Engineer: The starting design is an antibody Fv against a heavy-metal-associated domain-containing protein from Flavobacteriaceae.

Target: MSFLSENVIPGNYGKKFTTDAKHPDEFKQIEENLMKLDGVKDVMFENGSKPTVFVIHTNKVVTVKAIEDKVKELELHAVPTGPFFPLA

Starting design: VH: DVQLQESGPGLVKPSQSLSLTCTVTGYSITSGYDWNWIRQFPGNKLEWMGYIDYDGDTSYNPSLKSRISITRDTSKNQFFLQLNSVTTEDTATYYCAILSFVSSYWGQGTLVTVSA VL: DIVLTQSPTIMSVSPGEKVTLTCSASSSAENALFYWYQQKPGSSPKVWIYSTSYLASGVPARFSGSGSGTSYSLTISSMEAEDAASYFCLQHADDIYTFGGGTKLELK

Backbone model:
């Protein structure tokens, strides 16, 4: 865990989130909305996870709050889970 | 503002079924969330019983799954608990609730006593 | 089937003391979410800490949460009178919610 708070994801890191979204259409909406954030490289949903899990990969610093707020714009919620991890 | 209100009989005889209604105002039960039933026993222990989600899919506590049914009527914005074959051990305060990821919303609770 | 165990059932603490409440899961669940709920007499429970370590809105900074795997804790750095309440851990995994048995925190 870096000395930075869990509220900030470094560039070239991955971070898992859990969401209350359950529909593939909602997964697509979340991906599209998060891809608007500067520093989000891609968003990948884990197949069959319950609750639904997605992973964000970053290429610049991104705040957890920015991610949570983008999901909230869709009237859905996301919470961070686990540590961020470096991309190889 | 979403509000939840439990209603139903406060006294049920052993071996019968417990039926409760949760009436939701200020938010459509088809728009989001898991719509939960939770009970609190004498002595304050909490037990999650199950939910029906915004799609109408259910999930139940494995300890109750042989006896529980959660359904809804979307036209009335209500969801329902049925617990079969009750015993005195089912005496508790029953809550309907949203267990959102960052917050929660609960009804005021209704006491159901199971006694002969 | 996950069981969350909280011990002790009752804890009495003097003002200003550090408090640590613990919650043990019978097994670990991948991608499980852990919460702490606070309940005061006459009120419904409310989320206090979510996703292990994130404070809910309005929760004083003296609270913190930590844990991983099967072991989780809630810490109050300095006990205040308003912190007296029952605290419950909650796990959400595989569409199942599980509450711990609770710890009643009392002010000495």
């Amino acid at each position: 865990m870096s000395f930075l708070s869990e509220n900030v994801i470094p560039g070239n890191y991955g971070k898992k989130f859990t969401t209350d979204a359950k529909h593939p259409d909602e997964f697509k909406q979340i991906e599209e909305n998060l891809m608007k954030l500067d520093g989000v490289k891609d968003v990948m949903f884990e197949n069959g996870s319950k609750p639904t899990v997605f992973v964000i990969h970053t290429n610049k610093v991104v705040t957890v709050k920015a991610i949570e707020d983008k999901v909230k714009e869709l009237e859905l919620h996301a919470v961070p889970t686990g540590p961020f991890f470096p991309l190889a | 503002d979403v509000q939840l209100q439990e209603s139903g009989p406060g006294l049920v005889k052993p071996s019968q079924s417990l039926s409760l209604t949760c009436t939701v105002t200020g938010y459509s039960i088809t728009s989001g969330y898991d719509w939960n039933w939770i009970r609190q026993f004498p002595g304050n222990k909490l037990e999650w019983m199950g939910y029906i989600d915004y799609d109408g899919d259910t999930s139940y506590n494995p300890s109750l799954k042989s006896r529980i049914s959660i359904t809804r009527d979307t036209s009335k914005n209500q969801f329902f608990l049925q617990l079969n074959s009750v015993t005195t051990e089912d005496t508790a305060t029953y809550y309907c609730a949203i267990l959102s990821f960052v917050s929660s919303y609960w009804g005021q609770g209704t006491l159901v006593t199971v006694s002969a | 089937d996950i069981v969350l165990t909280q011990s002790p059932t009752i804890m009495s603490v003097s003002p200003g003391e550090k408090v640590t409440l613990t919650c043990s899961a019978s097994s670990s669940a991948e991608n499980a979410l852990f919460y702490w709920y606070q309940q005061k007499p006459g009120s419904s429970p409310k989320v206090w800490i979510y996703s292990t370590s994130y404070l809910a809105s309005g929760v004083p900074a003296r609270f913190s949460g930590s844990g991983s795997g099967t072991s989780y804790s809630l810490t109050i750095s300095s006990m205040e009178a308003e912190d007296a309440a029952s605290y419950f851990c909650l796990q959400h995994a595989d569409d199942i919610y599980t509450f711990g048995g609770g710890t009643k925190l009392e002010l000495k």

How does it sit?

Analyst: Every structure and outcome here is a computed prediction, untested by experiment. Numbering is sequential along each chain; binder residues are marked heavy or light, and the rest are the target's.

Heavy D34 and heavy D53 form salt bridges with K22, while heavy Y54 hydrogen-bonds to the K22 backbone and helical E26. Heavy F101 lies across T18, T19, D20 and V79. The light chain also covers V79, reaches E6 and P80 through CDR-L2, and meets K50 and P51 through CDR-L3.

Engineer: What does heavy S100→R/F101→I with light Y54→K/H92→S do?

Analyst: It scores far below the starting design, which remains the incumbent. The model cannot place it reliably. Three rings that touched the target disappear together, including heavy F101 on the strands, so lost packing is a plausible cause.

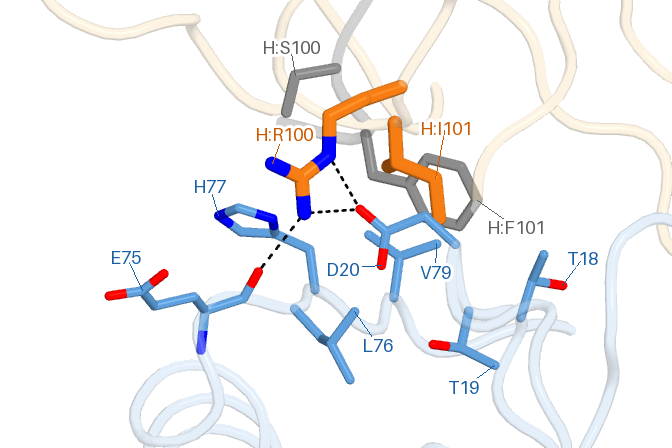
Heavy F101→I/S100→R near T18, H77 and V79, with old side chains gray, new ones orange and target residues blue. Each close-up shows one of several predicted models, with close polar atoms joined by dashes; the text goes by what most predictions agree on, which may be fewer bonds.

Engineer: And heavy Y51→W/D55→Y with light Y54→M?

Analyst: That ranks better and becomes the incumbent. Heavy W51 only grazes K22, where tyrosine made a hydrogen bond. Heavy Y55 rests against H23 without the aspartate's hydrogen bond, light M54 lets go of E6 and P80, and heavy Y33 loosens from H77. These losses don't explain the gain.

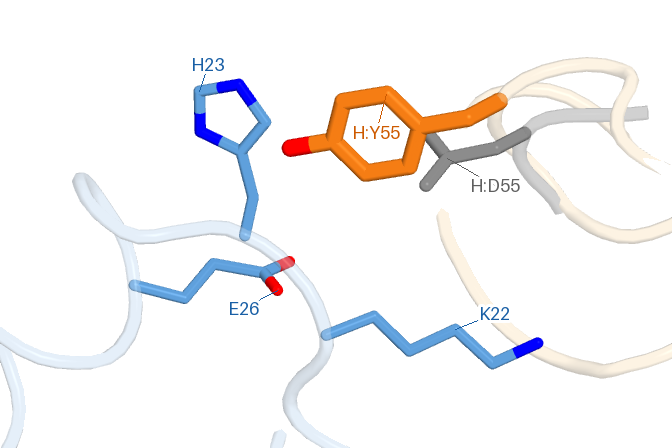
Heavy D55→Y beside K22, H23 and E26.

Engineer: From there, heavy D34→L/F101→M with light Y50→R/S51→D?

Analyst: By the model, it is far less likely to bind, and its position is uncertain. It removes a salt bridge to K22 and puts two charges where side chains touched nonpolar V79. Either could be costly.

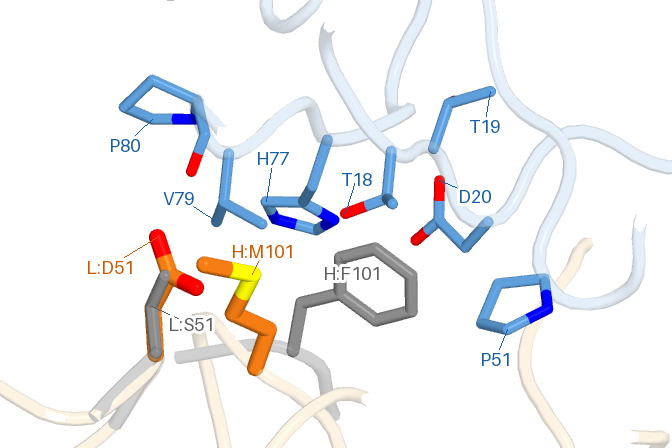
Heavy F101→M and light S51→D near T18, V79 and P80, laid onto the earlier pose.

Engineer: What about heavy W51→Y/Y55→D?

Analyst: It ranks far worse, with no dependable pose. This is the starting design with only light Y54→M retained. With that methionine present, at least one of the larger heavy-chain rings, near K22 and H23, appears to matter.

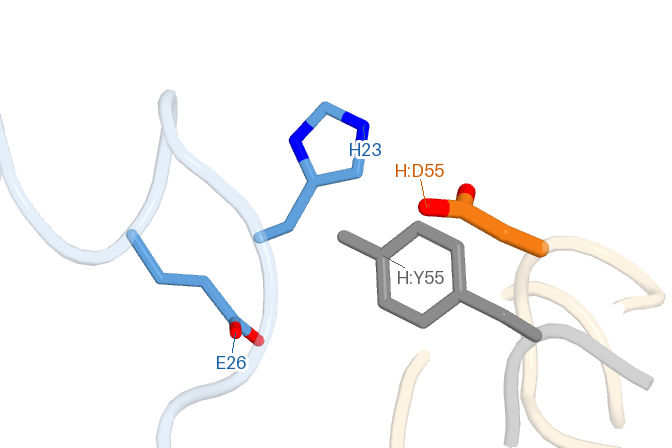
Heavy Y55→D near H23 and E26.

Engineer: Heavy W51→Y/Y55→D together with light F34→M?

Analyst: This also scores far below the incumbent and finds no clear placement. Light F34 had no lasting contact with the target, and replacing it doesn't rescue the pair.

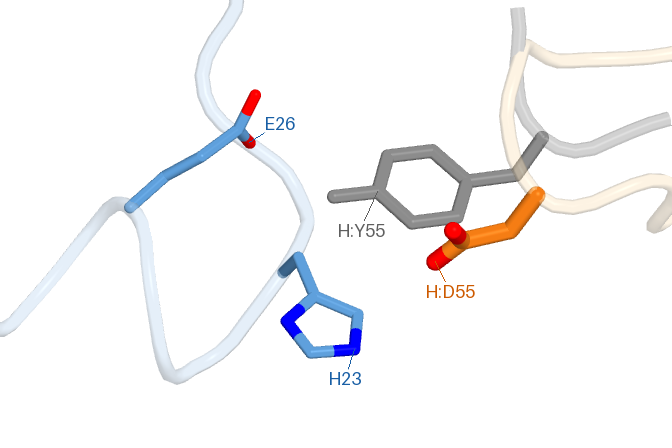
Heavy Y55→D alongside H23 and E26.

Engineer: How does heavy Y33→D/Y54→S with light D94→N fare?

Analyst: It ranks worse. Heavy S54 loses the tyrosine's packing on K22 and E26 and its hydrogen bond to E26, probably because serine is too short. Heavy D33 makes no stable contact, and heavy F101 and light H92 slip off P51. Light N94 keeps the backbone hydrogen bond to K50.

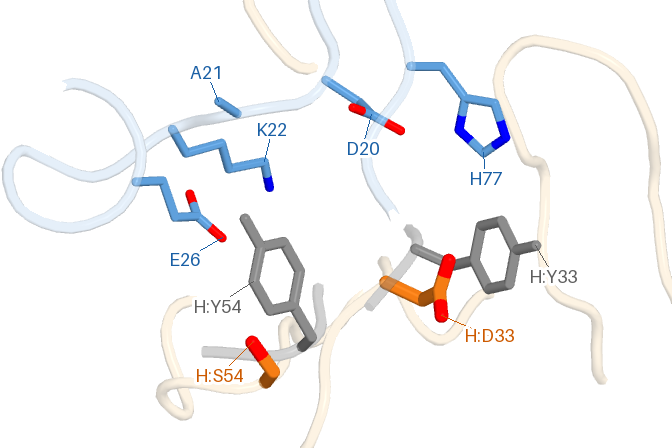
Heavy Y54→S/Y33→D near K22, E26 and H77.

Engineer: Heavy S100→N with light L33→I/H92→W/D94→N?

Analyst: The model rates it far less likely to bind and settles on no pose. Light L33 lay against T18, P51 and V79, and light H92 against P51. A differently branched side chain and a larger ring may fit poorly there, though neither is tested alone.

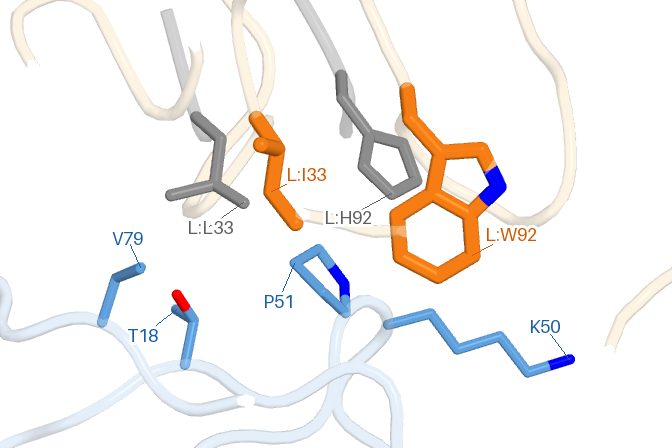
Light L33→I/H92→W around T18, P51 and V79.

Engineer: What happens with heavy Y33→T/Y54→V?

Analyst: It scores far lower, without a trustworthy placement. Heavy Y33 only brushed H77, so the likelier loss is heavy Y54: valine has neither its reach along K22 nor a hydroxyl for E26.

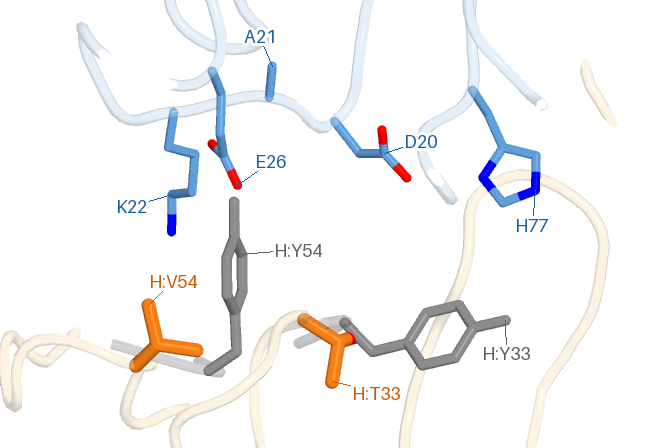
Heavy Y33→T/Y54→V beside K22, E26 and H77.

Engineer: And heavy Y54→T with light D95→N?

Analyst: That ranks far worse, and the pose is unresolved. Threonine offers a hydroxyl, but probably too far from E26. Asparagine also removes the charge that paired light D95 with K50.

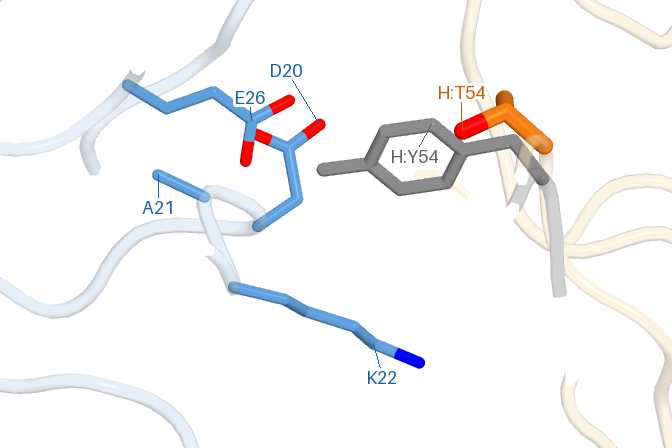
Heavy Y54→T near D20, K22 and E26.

Engineer: Heavy Y55→D/S100→D/S103→K with light H92→W?

Analyst: It falls far below the incumbent, with no convincing pose. The ring against H23 goes, two charges enter CDR-H3 where the serines had little or no target contact, and extra bulk arrives by P51. Their effects can't be separated.

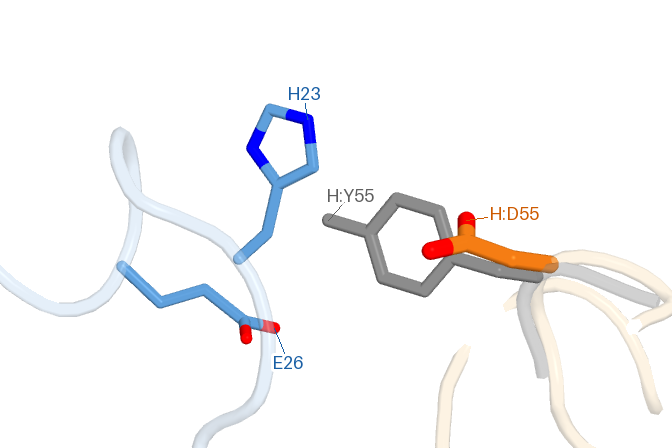
Heavy Y55→D near H23 and E26, laid onto the earlier pose.

Engineer: What about heavy Y55→L/F101→L?

Analyst: It scores above the incumbent and replaces it. Heavy L55 packs against K22, whereas tyrosine touched H23; leucine may suit the hydrocarbon stem of that lysine. Heavy L101 keeps T18, T19, D20, H77 and V79, trading P51 for A78. Neither position seems to need a ring, but the credit belongs to the pair.

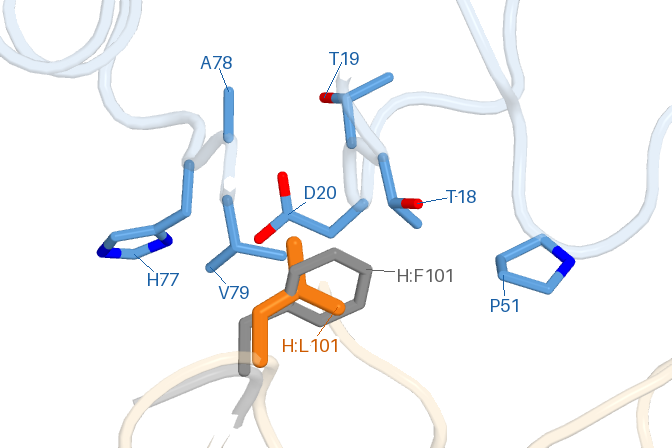
Heavy F101→L among T18, P51, A78 and V79.

Engineer: From there, heavy L101→M with light L33→T/D95→W?

Analyst: It ranks far worse. Heavy M101 loses H77 and A78, and light T33 leaves T18, V79 and T81 for P51. Light W95 spreads over K22, K50 and P51 but has no salt bridge, while heavy L55 adds H23. The new contacts apparently don't make up for the lost charge pair and thinner cover on the strands.

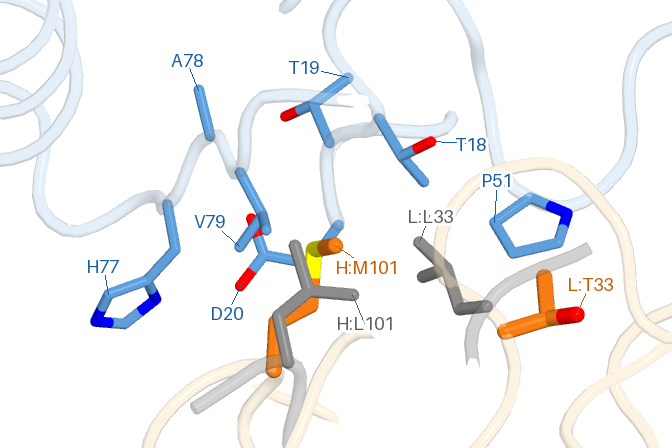
Heavy L101→M and light L33→T near T18, P51 and V79.

Engineer: Heavy Y54→V/L101→R with light S53→V?

Analyst: It is far less likely to bind, by the model, which can't position it with confidence. Light S53 scarcely met E6. The stronger suspects are the missing tyrosine at K22 and E26, and a long, charged arginine where leucine packed against V79.

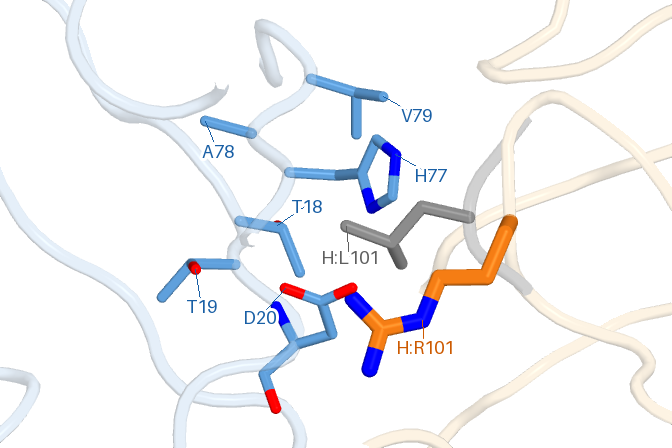
Heavy L101→R near T18, D20 and V79, laid onto the earlier pose.

Engineer: And heavy D34→Y with light D95→T?

Analyst: It scores far below the incumbent and lacks a reliable pose. Each substitution removes an acid paired with a target lysine, K22 and K50 respectively, suggesting that at least one of those aspartates matters.

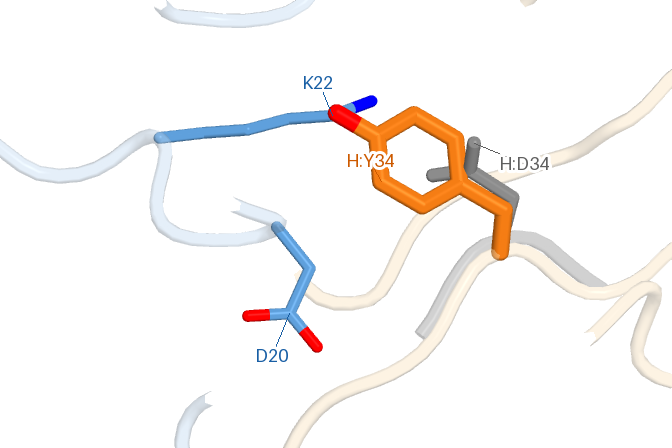
Heavy D34→Y by D20 and K22, laid onto the earlier pose.

Engineer: How about light S51→A/M54→Y/H92→I/D94→N?

Analyst: That ranks far better and is the new incumbent. Light A51 exchanges a hydrogen bond to the P80 backbone for packing on V79. Light Y54, restored where methionine had no firm contact, rests on P80 and hydrogen-bonds to N7. Light I92 still touches P51, and light N94 keeps its backbone bond to K50.

Elsewhere, light N31 gains a hydrogen bond to E46, and light D95 bonds to the K50 backbone, though its salt bridge is gone. A better nonpolar fit against valine and proline may help, but no substitution is isolated.

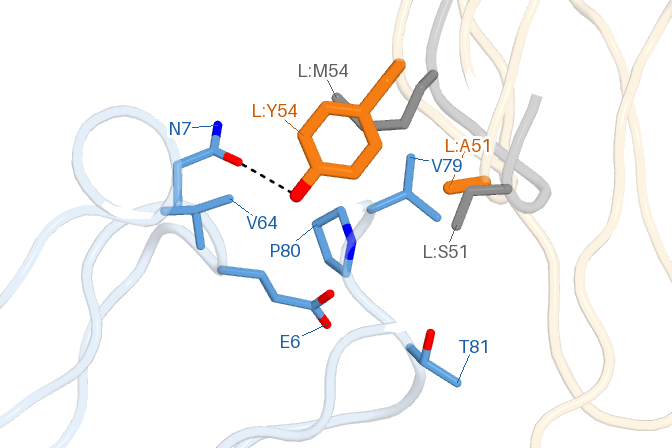
Light S51→A/M54→Y near N7, V79 and P80.

Engineer: On that design, light E30→M/Y50→H?

Analyst: It ranks far worse and adopts a different pose. Light E30 sat near the like-charged E46 but formed a salt bridge with K16; methionine merely skims T81 and G82. Light H50 touches H77, whereas tyrosine covered V79. Losing both holds may outweigh any relief of repulsion.

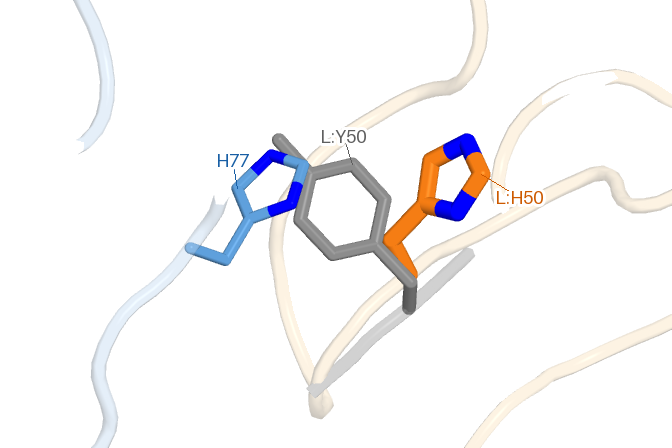
Light Y50→H by H77, with the old binder laid onto the new pose.

Engineer: Heavy L101→I/V102→H with light I92→W?

Analyst: It scores far lower, with no secure placement. Isoleucine branches closer to the backbone than leucine and may sit differently on T18 and V79. Histidine adds bulk where valine grazed H77 and V79, as tryptophan does at P51, so crowding is possible.

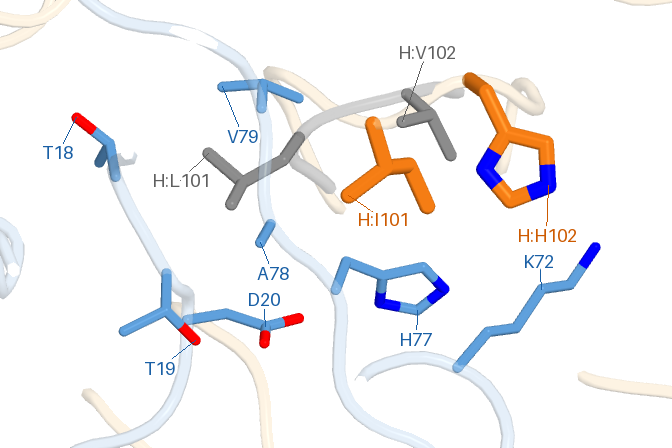
Heavy L101→I/V102→H near T18, H77 and V79, laid onto the earlier pose.

Engineer: And heavy Y54→K/L101→I with light A93→G/D95→K?

Analyst: The model finds it far less likely to bind and gives no firm pose. New lysines replace residues that touched K22 and K50, inviting repulsion. Heavy L101's packing is altered too, and glycine may loosen CDR-L3, where light A93 just reached K50.

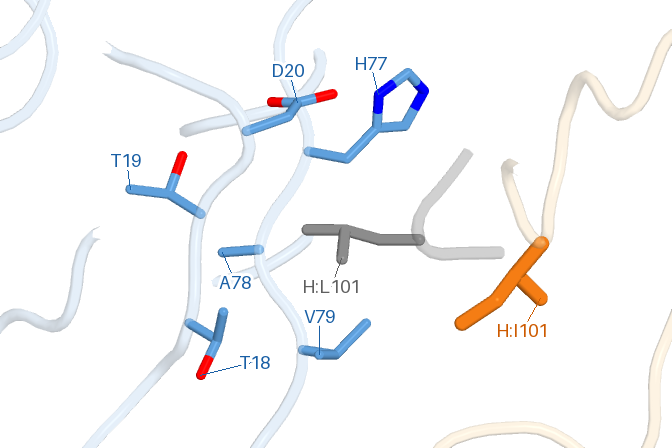
Heavy L101→I near T18, D20 and V79, laid onto the earlier pose.

Engineer: Which design comes out best overall?

Analyst: The one carrying heavy Y51→W/D55→L/F101→L and light S51→A/H92→I/D94→N, with light Y54 restored. It ranks far better than the start, and its predicted interface is confident.

Final design: VH: DVQLQESGPGLVKPSQSLSLTCTVTGYSITSGYDWNWIRQFPGNKLEWMGWIDYLGDTSYNPSLKSRISITRDTSKNQFFLQLNSVTTEDTATYYCAILSLVSSYWGQGTLVTVSA VL: DIVLTQSPTIMSVSPGEKVTLTCSASSSAENALFYWYQQKPGSSPKVWIYATSYLASGVPARFSGSGSGTSYSLTISSMEAEDAASYFCLQIANDIYTFGGGTKLELK

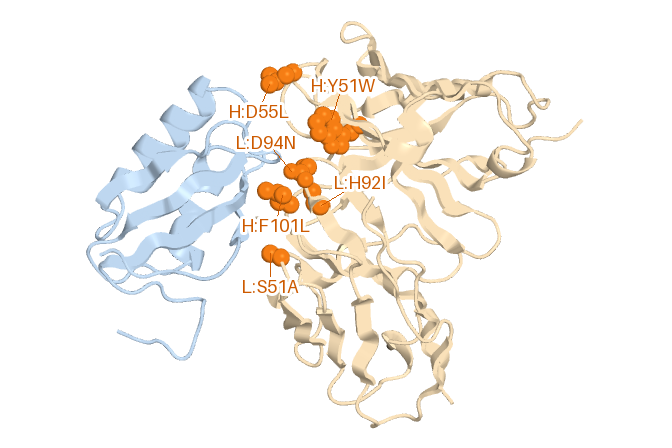
The final complex, with the target pale blue, the binder pale orange and side chains differing from the start as orange spheres.

Engineer: What does this target want from a binder?

Analyst: The predictions favor acids and packing around K22: aspartates at heavy 34 and 53, leucine at heavy 55, and tyrosine at heavy 54 reaching E26. Across T18, V79 and P80, they favor uncharged packing from leucines at heavy 101 and light 33, alanine at light 51, and tyrosines at light 50 and 54. Light I92 covers P51, light N94 and D95 hold the K50 backbone, and light E30 and N31 meet K16.

The predictions disfavor candidates that shorten heavy Y54, remove the acids facing lysines, put charges against V79 or place tryptophan at light 92. Those changes always come with others, so each warning is an inference from combined substitutions.